# A minibinder on the helices and strands of a DUF5348 protein

The surface this binder covers belongs to a DUF5348 domain-containing protein from Desulfosporosinus metallidurans. One part is helical, with acidic and basic side chains near a tryptophan. The other consists of strands and loops bearing arginines, tyrosines and exposed backbone groups. The binder has 74 residues and three helices.

Target sequence: MEMHLVEAWRELTDLNPKLKRFVEGELIFSSKDRFMGKQLRSLQDKLDEAVWKIDYLSKKVTDEGYLIKRIDGRYALSTSHDEYWTCGRTIEVFIIDEEDDYYSDWVLSRVEYNEDYYIVACPDMPVEGLRVRVRR

Starting binder: PPDSGPGYRALEQAVRRDERAGRLTEDQAIILRRLIRRSMKPQQELRGEAAERFGQAARQATLELIERFVAENQ

Folding the sequences together gives this model.
Amino acid sequence: MEMHLVEAWRELTDLNPKLKRFVEGELIFSSKDRFMGKQLRSLQDKLDEAVWKIDYLSKKVTDEGYLIKRIDGRYALSTSHDEYWTCGRTIEVFIIDEEDDYYSDWVLSRVEYNEDYYIVACPDMPVEGLRVRVRR
Amino acid sequence: PPDSGPGYRALEQAVRRDERAGRLTEDQAIILRRLIRRSMKPQQELRGEAAERFGQAARQATLELIERFVAENQ
């Protein structure tokens, strides 16, 4: 069965409240149910990531700009020096595909720190000057 | 420097290494991976210094729990 994007998104957002209730639930089981208990806990963890992503993508893009390295070493949005990234913060970055521009696109990732900040999806790319956007 | 201590990726790698080596049980590794994922969530809503303080505290607490579990399995 084929599913159009808008329809697919609506189905996920309609399910999301039920998924949140399951993810937030405290599982209670006896030792004889240990296998299924572990499987359901694993499913809670996987669905927690999905719920977070649905909630994140439901937010609107409110700002777009480029990363500028501040004097303190943090990377800020070019349009707002107070909008900066810390270790673990989600970032959407536009990655150029140099072989085929058709595949250049936004990538959902996060910022991490190891002697300098880097983007997990493209850890070898220079961070300053990357095109980024913020959802609120 | 703006940040200190291990990042989330470093913590995830430490849990994997310790589980593979038998220093963490499967159940302990599950708990730790869940903690890492869930501690990143509130950080996405905070900004600036508050996000930095929360993230540093959460990562430090996770590191200490890894060390406690490893010690318990000796």

All structures here are predicted, and the binding outcomes are computed from them rather than measured. Each round tests one binder edit against the incumbent, the best design so far, beginning with the starting binder.

## Helix 2 at the target's strands

Round 1. Does Q44N raise, lower or preserve binding?

Prediction: It lowers it sharply. Binder Q44, in helix 2, rests against target W52 and R89 and hydrogen-bonds to the T90 side chain and the G88 and T90 backbone. Asparagine keeps the amide but is one carbon shorter, so it may not reach. The variant cannot be placed reliably on the target and is dropped.

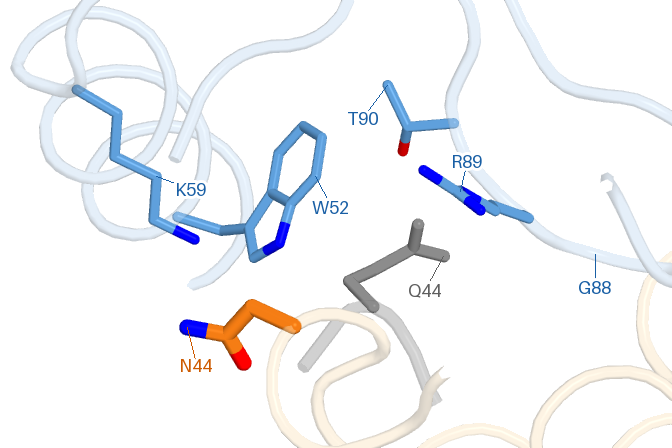
Q44N overlaid on the incumbent's pose, with the old side chain gray, the new one orange, and target W52, K59, G88, R89 and T90 blue. Each close-up shows one of several predicted models, with close polar atoms joined by dashes; a bond that most other predictions lack is treated as absent in the text.

Round 2. Is E45Q neutral as far as binding goes?

Prediction: No, it is very detrimental. Binder E45, also in helix 2, forms a salt bridge with target K59. Glutamine has a similar size but no charge, which suggests that the charge matters. The variant's position is uncertain, and E45 stays.

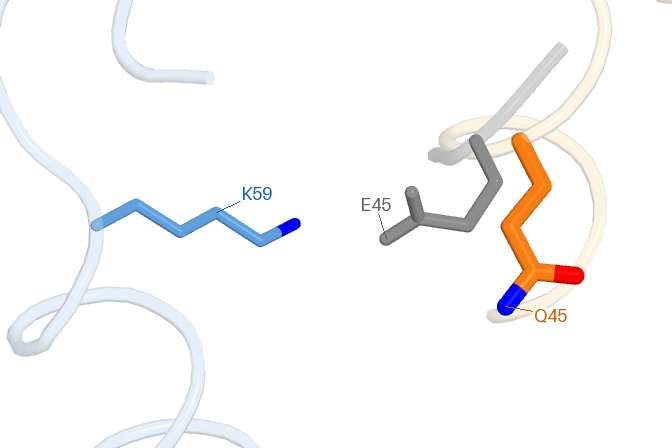
E45Q with target K59.

## The opening loop and contacts across the three helices

Round 3. In which direction does S4A shift affinity?

Prediction: Downward; affinity likely drops a long way. Binder S4, in the opening loop, has no lasting target contact, yet removing its hydroxyl leaves no dependable model of the complex. The contacts do not explain this. The incumbent stands.

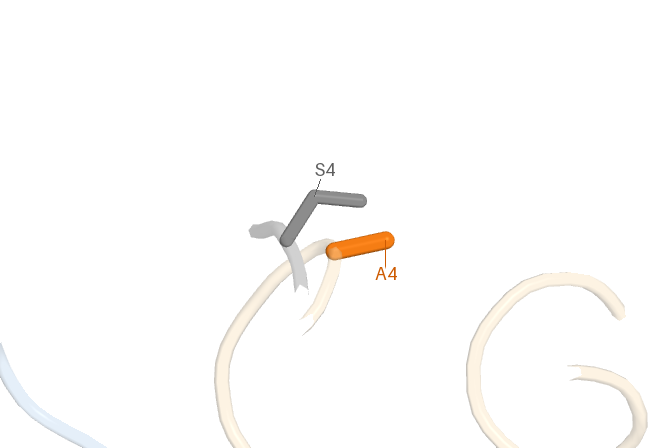
S4A overlaid on the incumbent's pose, with no target residue close enough to draw.

Round 4. Does R34F give a stronger binder, a weaker binder or no change?

Prediction: A much weaker binder. In helix 2, binder R34 lies against target D45 and pairs with its charge, although positive target R41 is close. Phenylalanine removes that repulsion but cannot form the salt bridge, and its nonpolar ring probably suits this charged patch poorly. No trustworthy placement emerges, and R34 stays.

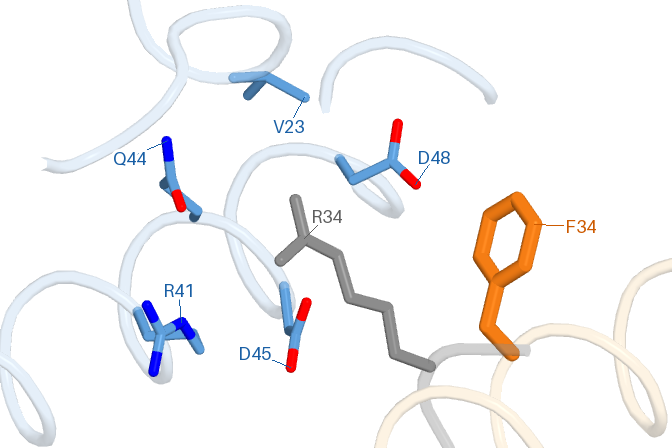
R34F overlaid on the incumbent's pose, with target V23, R41, Q44, D45 and D48.

Round 5. Does Y8L raise, lower or preserve binding?

Prediction: It lowers it greatly. Binder Y8, in helix 1, sits against target G88 and makes a backbone hydrogen bond to target E112. Glycine leaves room for a flat ring to approach the backbone, a fit that branched leucine may not reproduce. The variant's contacts cannot be assigned reliably, and Y8 is retained.

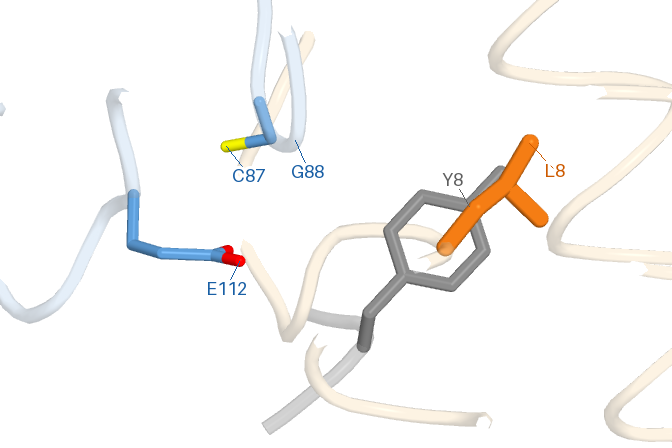
Y8L with target C87, G88 and E112.

Round 6. Is E26K a neutral edit for binding?

Prediction: No, it is strongly detrimental. Binder E26, in helix 2, makes a salt bridge with target K38. Reversing the charge could turn attraction into repulsion, though the modelled complex is too uncertain to show this. The edit is discarded.

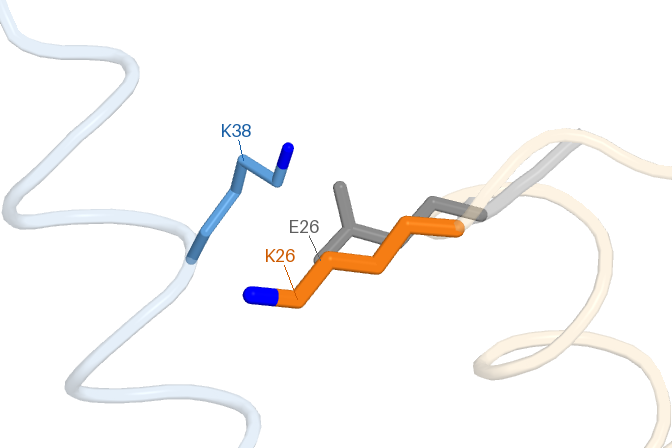
E26K overlaid on the incumbent's pose, with target K38.

Round 7. Which way does R59L move affinity?

Prediction: Downward; affinity likely falls steeply. Binder R59, in helix 3, leans on target C87. Leucine is shorter and uncharged, so lost reach or lost charge could be responsible. Without a credible bound arrangement, the cause remains open. The starting binder is still the incumbent.

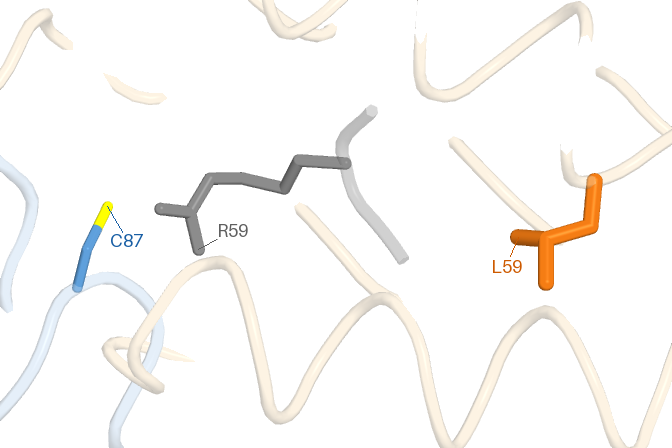
R59L overlaid on the incumbent's pose, with target C87.

## The target's strands around T90 and E112

Round 8. Does Q44E make a stronger binder, a weaker binder or no change?

Prediction: Essentially no change. In helix 2, glutamate keeps the hydrogen bond to the target T90 side chain, but gives up glutamine's bonds to the target backbone and its packing against W52 and R89. Elsewhere, binder Y8 gains contact with target C87, while binder D27 and R34 lose salt bridges. Glutamate matches glutamine's length and asparagine does not, so reach may matter more than the amide. The incumbent keeps Q44.

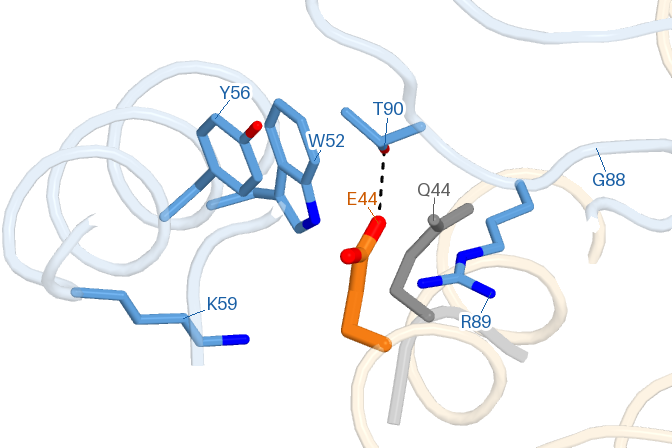
Q44E with target W52, Y56, K59, G88, R89 and T90.

Round 9. Does A10Q raise, lower or preserve binding?

Prediction: It raises it. Binder A10, in helix 1, has no persistent target contact, and the longer glutamine only grazes target Y113 and N114. Meanwhile, binder D27 loses its salt bridge to target K38, and binder R38 its hydrogen bond to the target V23 backbone. A polar side chain may suit this rim, but the contacts do not clearly account for the gain. A10Q joins the incumbent.

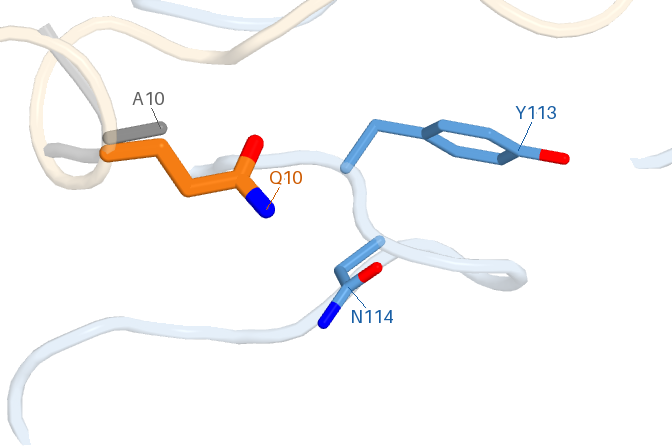
A10Q with target Y113 and N114.

Round 10. Is R9L neutral where binding is concerned?

Prediction: No, it is beneficial. At this helix 1 position, both arginine and leucine press against target E112 and make a backbone hydrogen bond to it. Leucine may supply that packing with less flexibility and no positive charge near target R110. Binder D27 regains its bridge to target K38 and binder Q43 bonds to target T86, while binder D3 loses hydrogen bonds to target C87 and Y117. The incumbent becomes R9L/A10Q.

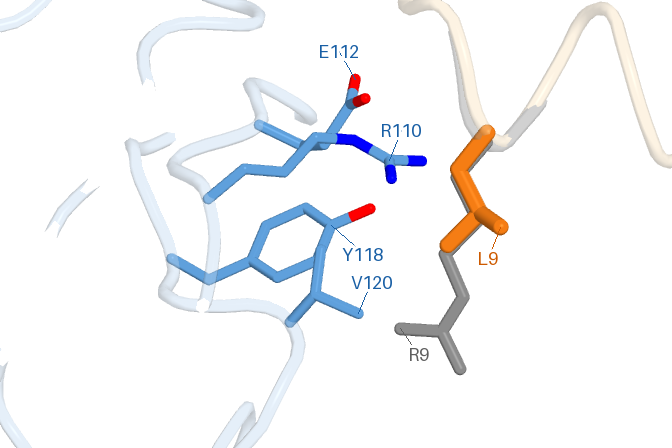
R9L with target R110, E112, Y118 and V120.

Round 11. In which direction does L9T shift affinity?

Prediction: Downward; affinity likely drops. Threonine keeps leucine's contacts with target E112 and adds hydrogen bonds to target R110 and E112. Elsewhere, binder P2 parts from target R74, and binder D27 loses its bridge to target K38. New hydrogen bonds must repay the cost of displacing water, and here they may be worth less than leucine's larger nonpolar surface. L9 stays.

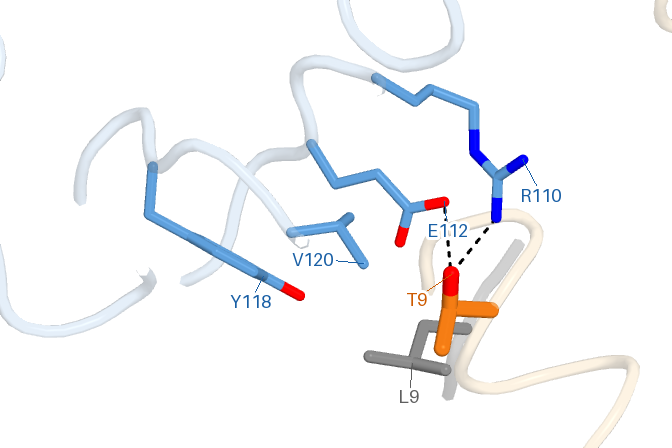
L9T with target R110, E112, Y118 and V120.

Round 12. Does E12L yield a stronger binder, a weaker binder or no change?

Prediction: A weaker binder. Binder E12, in helix 1, forms a salt bridge with target R110, whereas leucine finds no regular partner. The bridge from binder E45 to target K59 also disappears. Lost charge pairing is the likely cause, and E12 is kept.

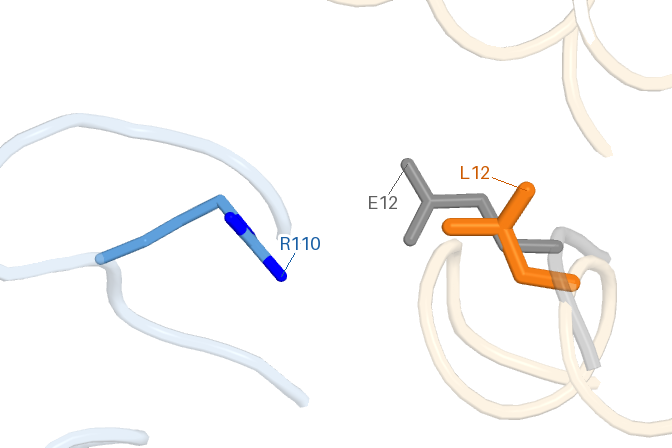
E12L with target R110.

## Beside target R74 and R110

Round 13. Does E52Y raise, lower or preserve binding?

Prediction: It roughly preserves it. Binder E52, in helix 3, makes a salt bridge with target R74 and touches target T86. Tyrosine lies against both without the charge pair. Binder P2 and D3 gain hydrogen bonds to target Y117, while P2 loses contact with target R74 and binder D27 its bridge to target K38. These exchanges appear to balance, and E52 remains.

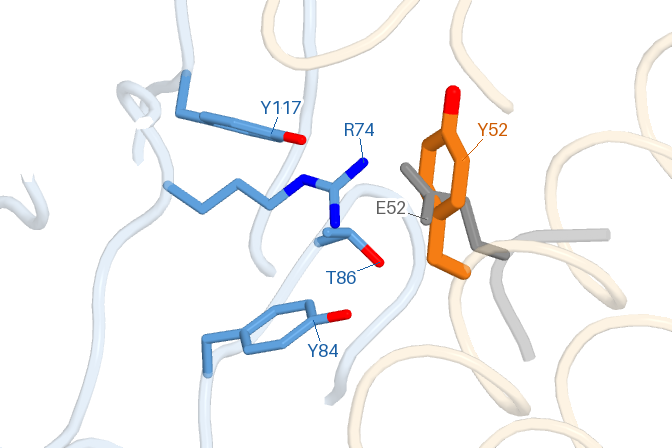
E52Y with target R74, Y84, T86 and Y117.

Round 14. Is M40V neutral for binding?

Prediction: No, it is detrimental. Binder M40 extends from helix 2 to rest on target R110. Valine loses that contact and merely brushes target G88, probably because it is too short to span the gap. New contacts from binder P2 and D3 to target Y117 apparently do not compensate. M40 stays.

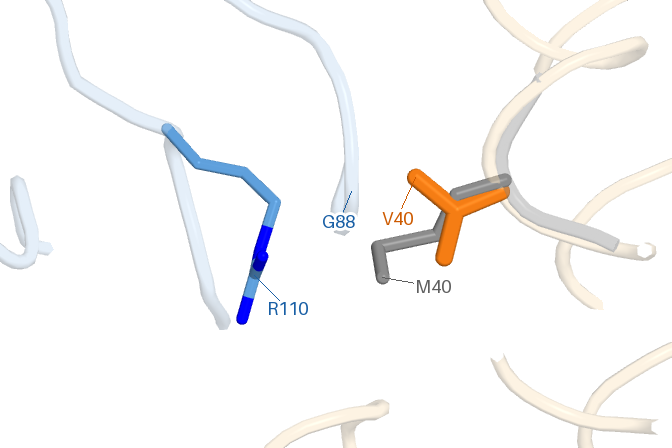
M40V with target G88 and R110.

## The target's helical face

Round 15. Which way does D27N move affinity?

Prediction: Neither way; affinity is likely about unchanged. Binder D27, in helix 2, forms a salt bridge with target K38, which neutral asparagine only skims. This bridge comes and goes in earlier rounds, consistent with a minor contribution. The edit is not carried forward.

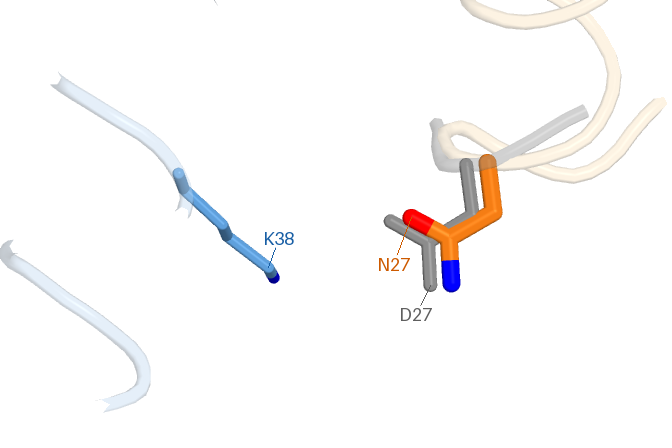
D27N with target K38.

Round 16. Does K41W produce a stronger binder, a weaker binder or no change?

Prediction: No appreciable change. Binder K41, in helix 2, lies against target W52, and the broader tryptophan meets both W52 and target D48. Binder Y8 and I30 gain packing against target C87 and D45, respectively. Binder D27 switches its salt bridge from target K38 to target R41, while binder R34 loses its bridge to target D45. Added packing may offset lost charge pairing. The incumbent keeps K41.

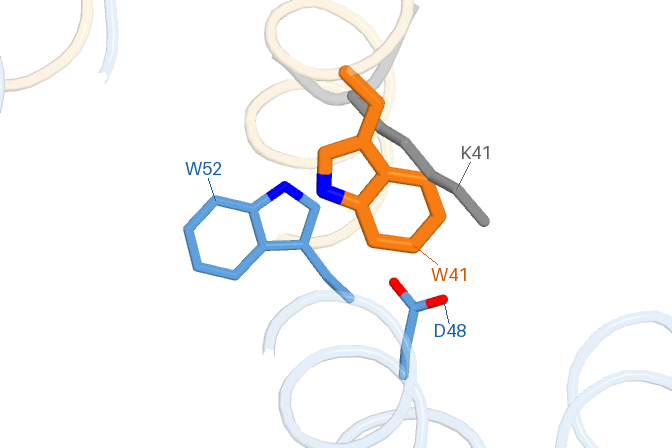
K41W with target D48 and W52.

## The whole interface

The best design overall is R9L/A10Q, predicted to bind far better than the starting binder.

Final binder: PPDSGPGYLQLEQAVRRDERAGRLTEDQAIILRRLIRRSMKPQQELRGEAAERFGQAARQATLELIERFVAENQ

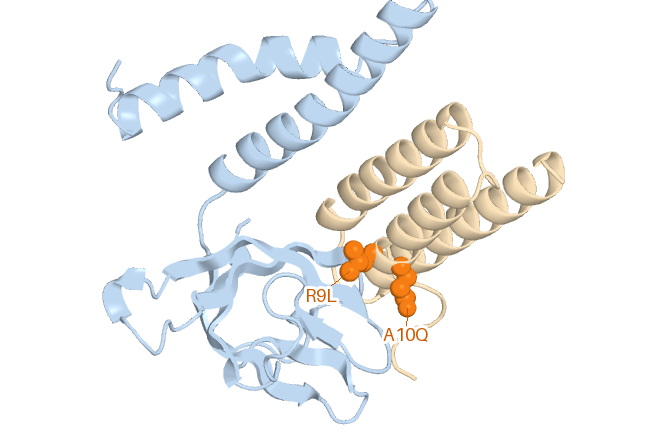
The final complex, with the target pale blue, the binder pale orange, and the side chains changed by R9L/A10Q as orange spheres.

Along the target's strands, the predictions favor side chains with enough reach and surface to pack. On the binder, that means tyrosine at 8 against target G88, leucine at 9 against target E112, methionine at 40 against target R110, and arginine at 59 against target C87. Binder position 44 accepts glutamine or glutamate, both of which reach target T90. Glutamine is preferred to alanine at 10, although its contacts are faint.

The predictions also favor complementary charges: binder E12 for target R110, binder E45 for target K59, and binder R34 for target D45. There is more latitude at binder positions 27, 41 and 52, which tolerate asparagine, tryptophan and tyrosine, respectively, when edited singly.

The edits to avoid, by these predictions, are shortening binder residue 40 or 44, removing the charge at 12, 34 or 45, and placing leucine at 8 or 59 or threonine at 9. Lysine at 26 and alanine at 4 are also disfavored, even though neither E26 nor S4 holds a steady target contact in the final model.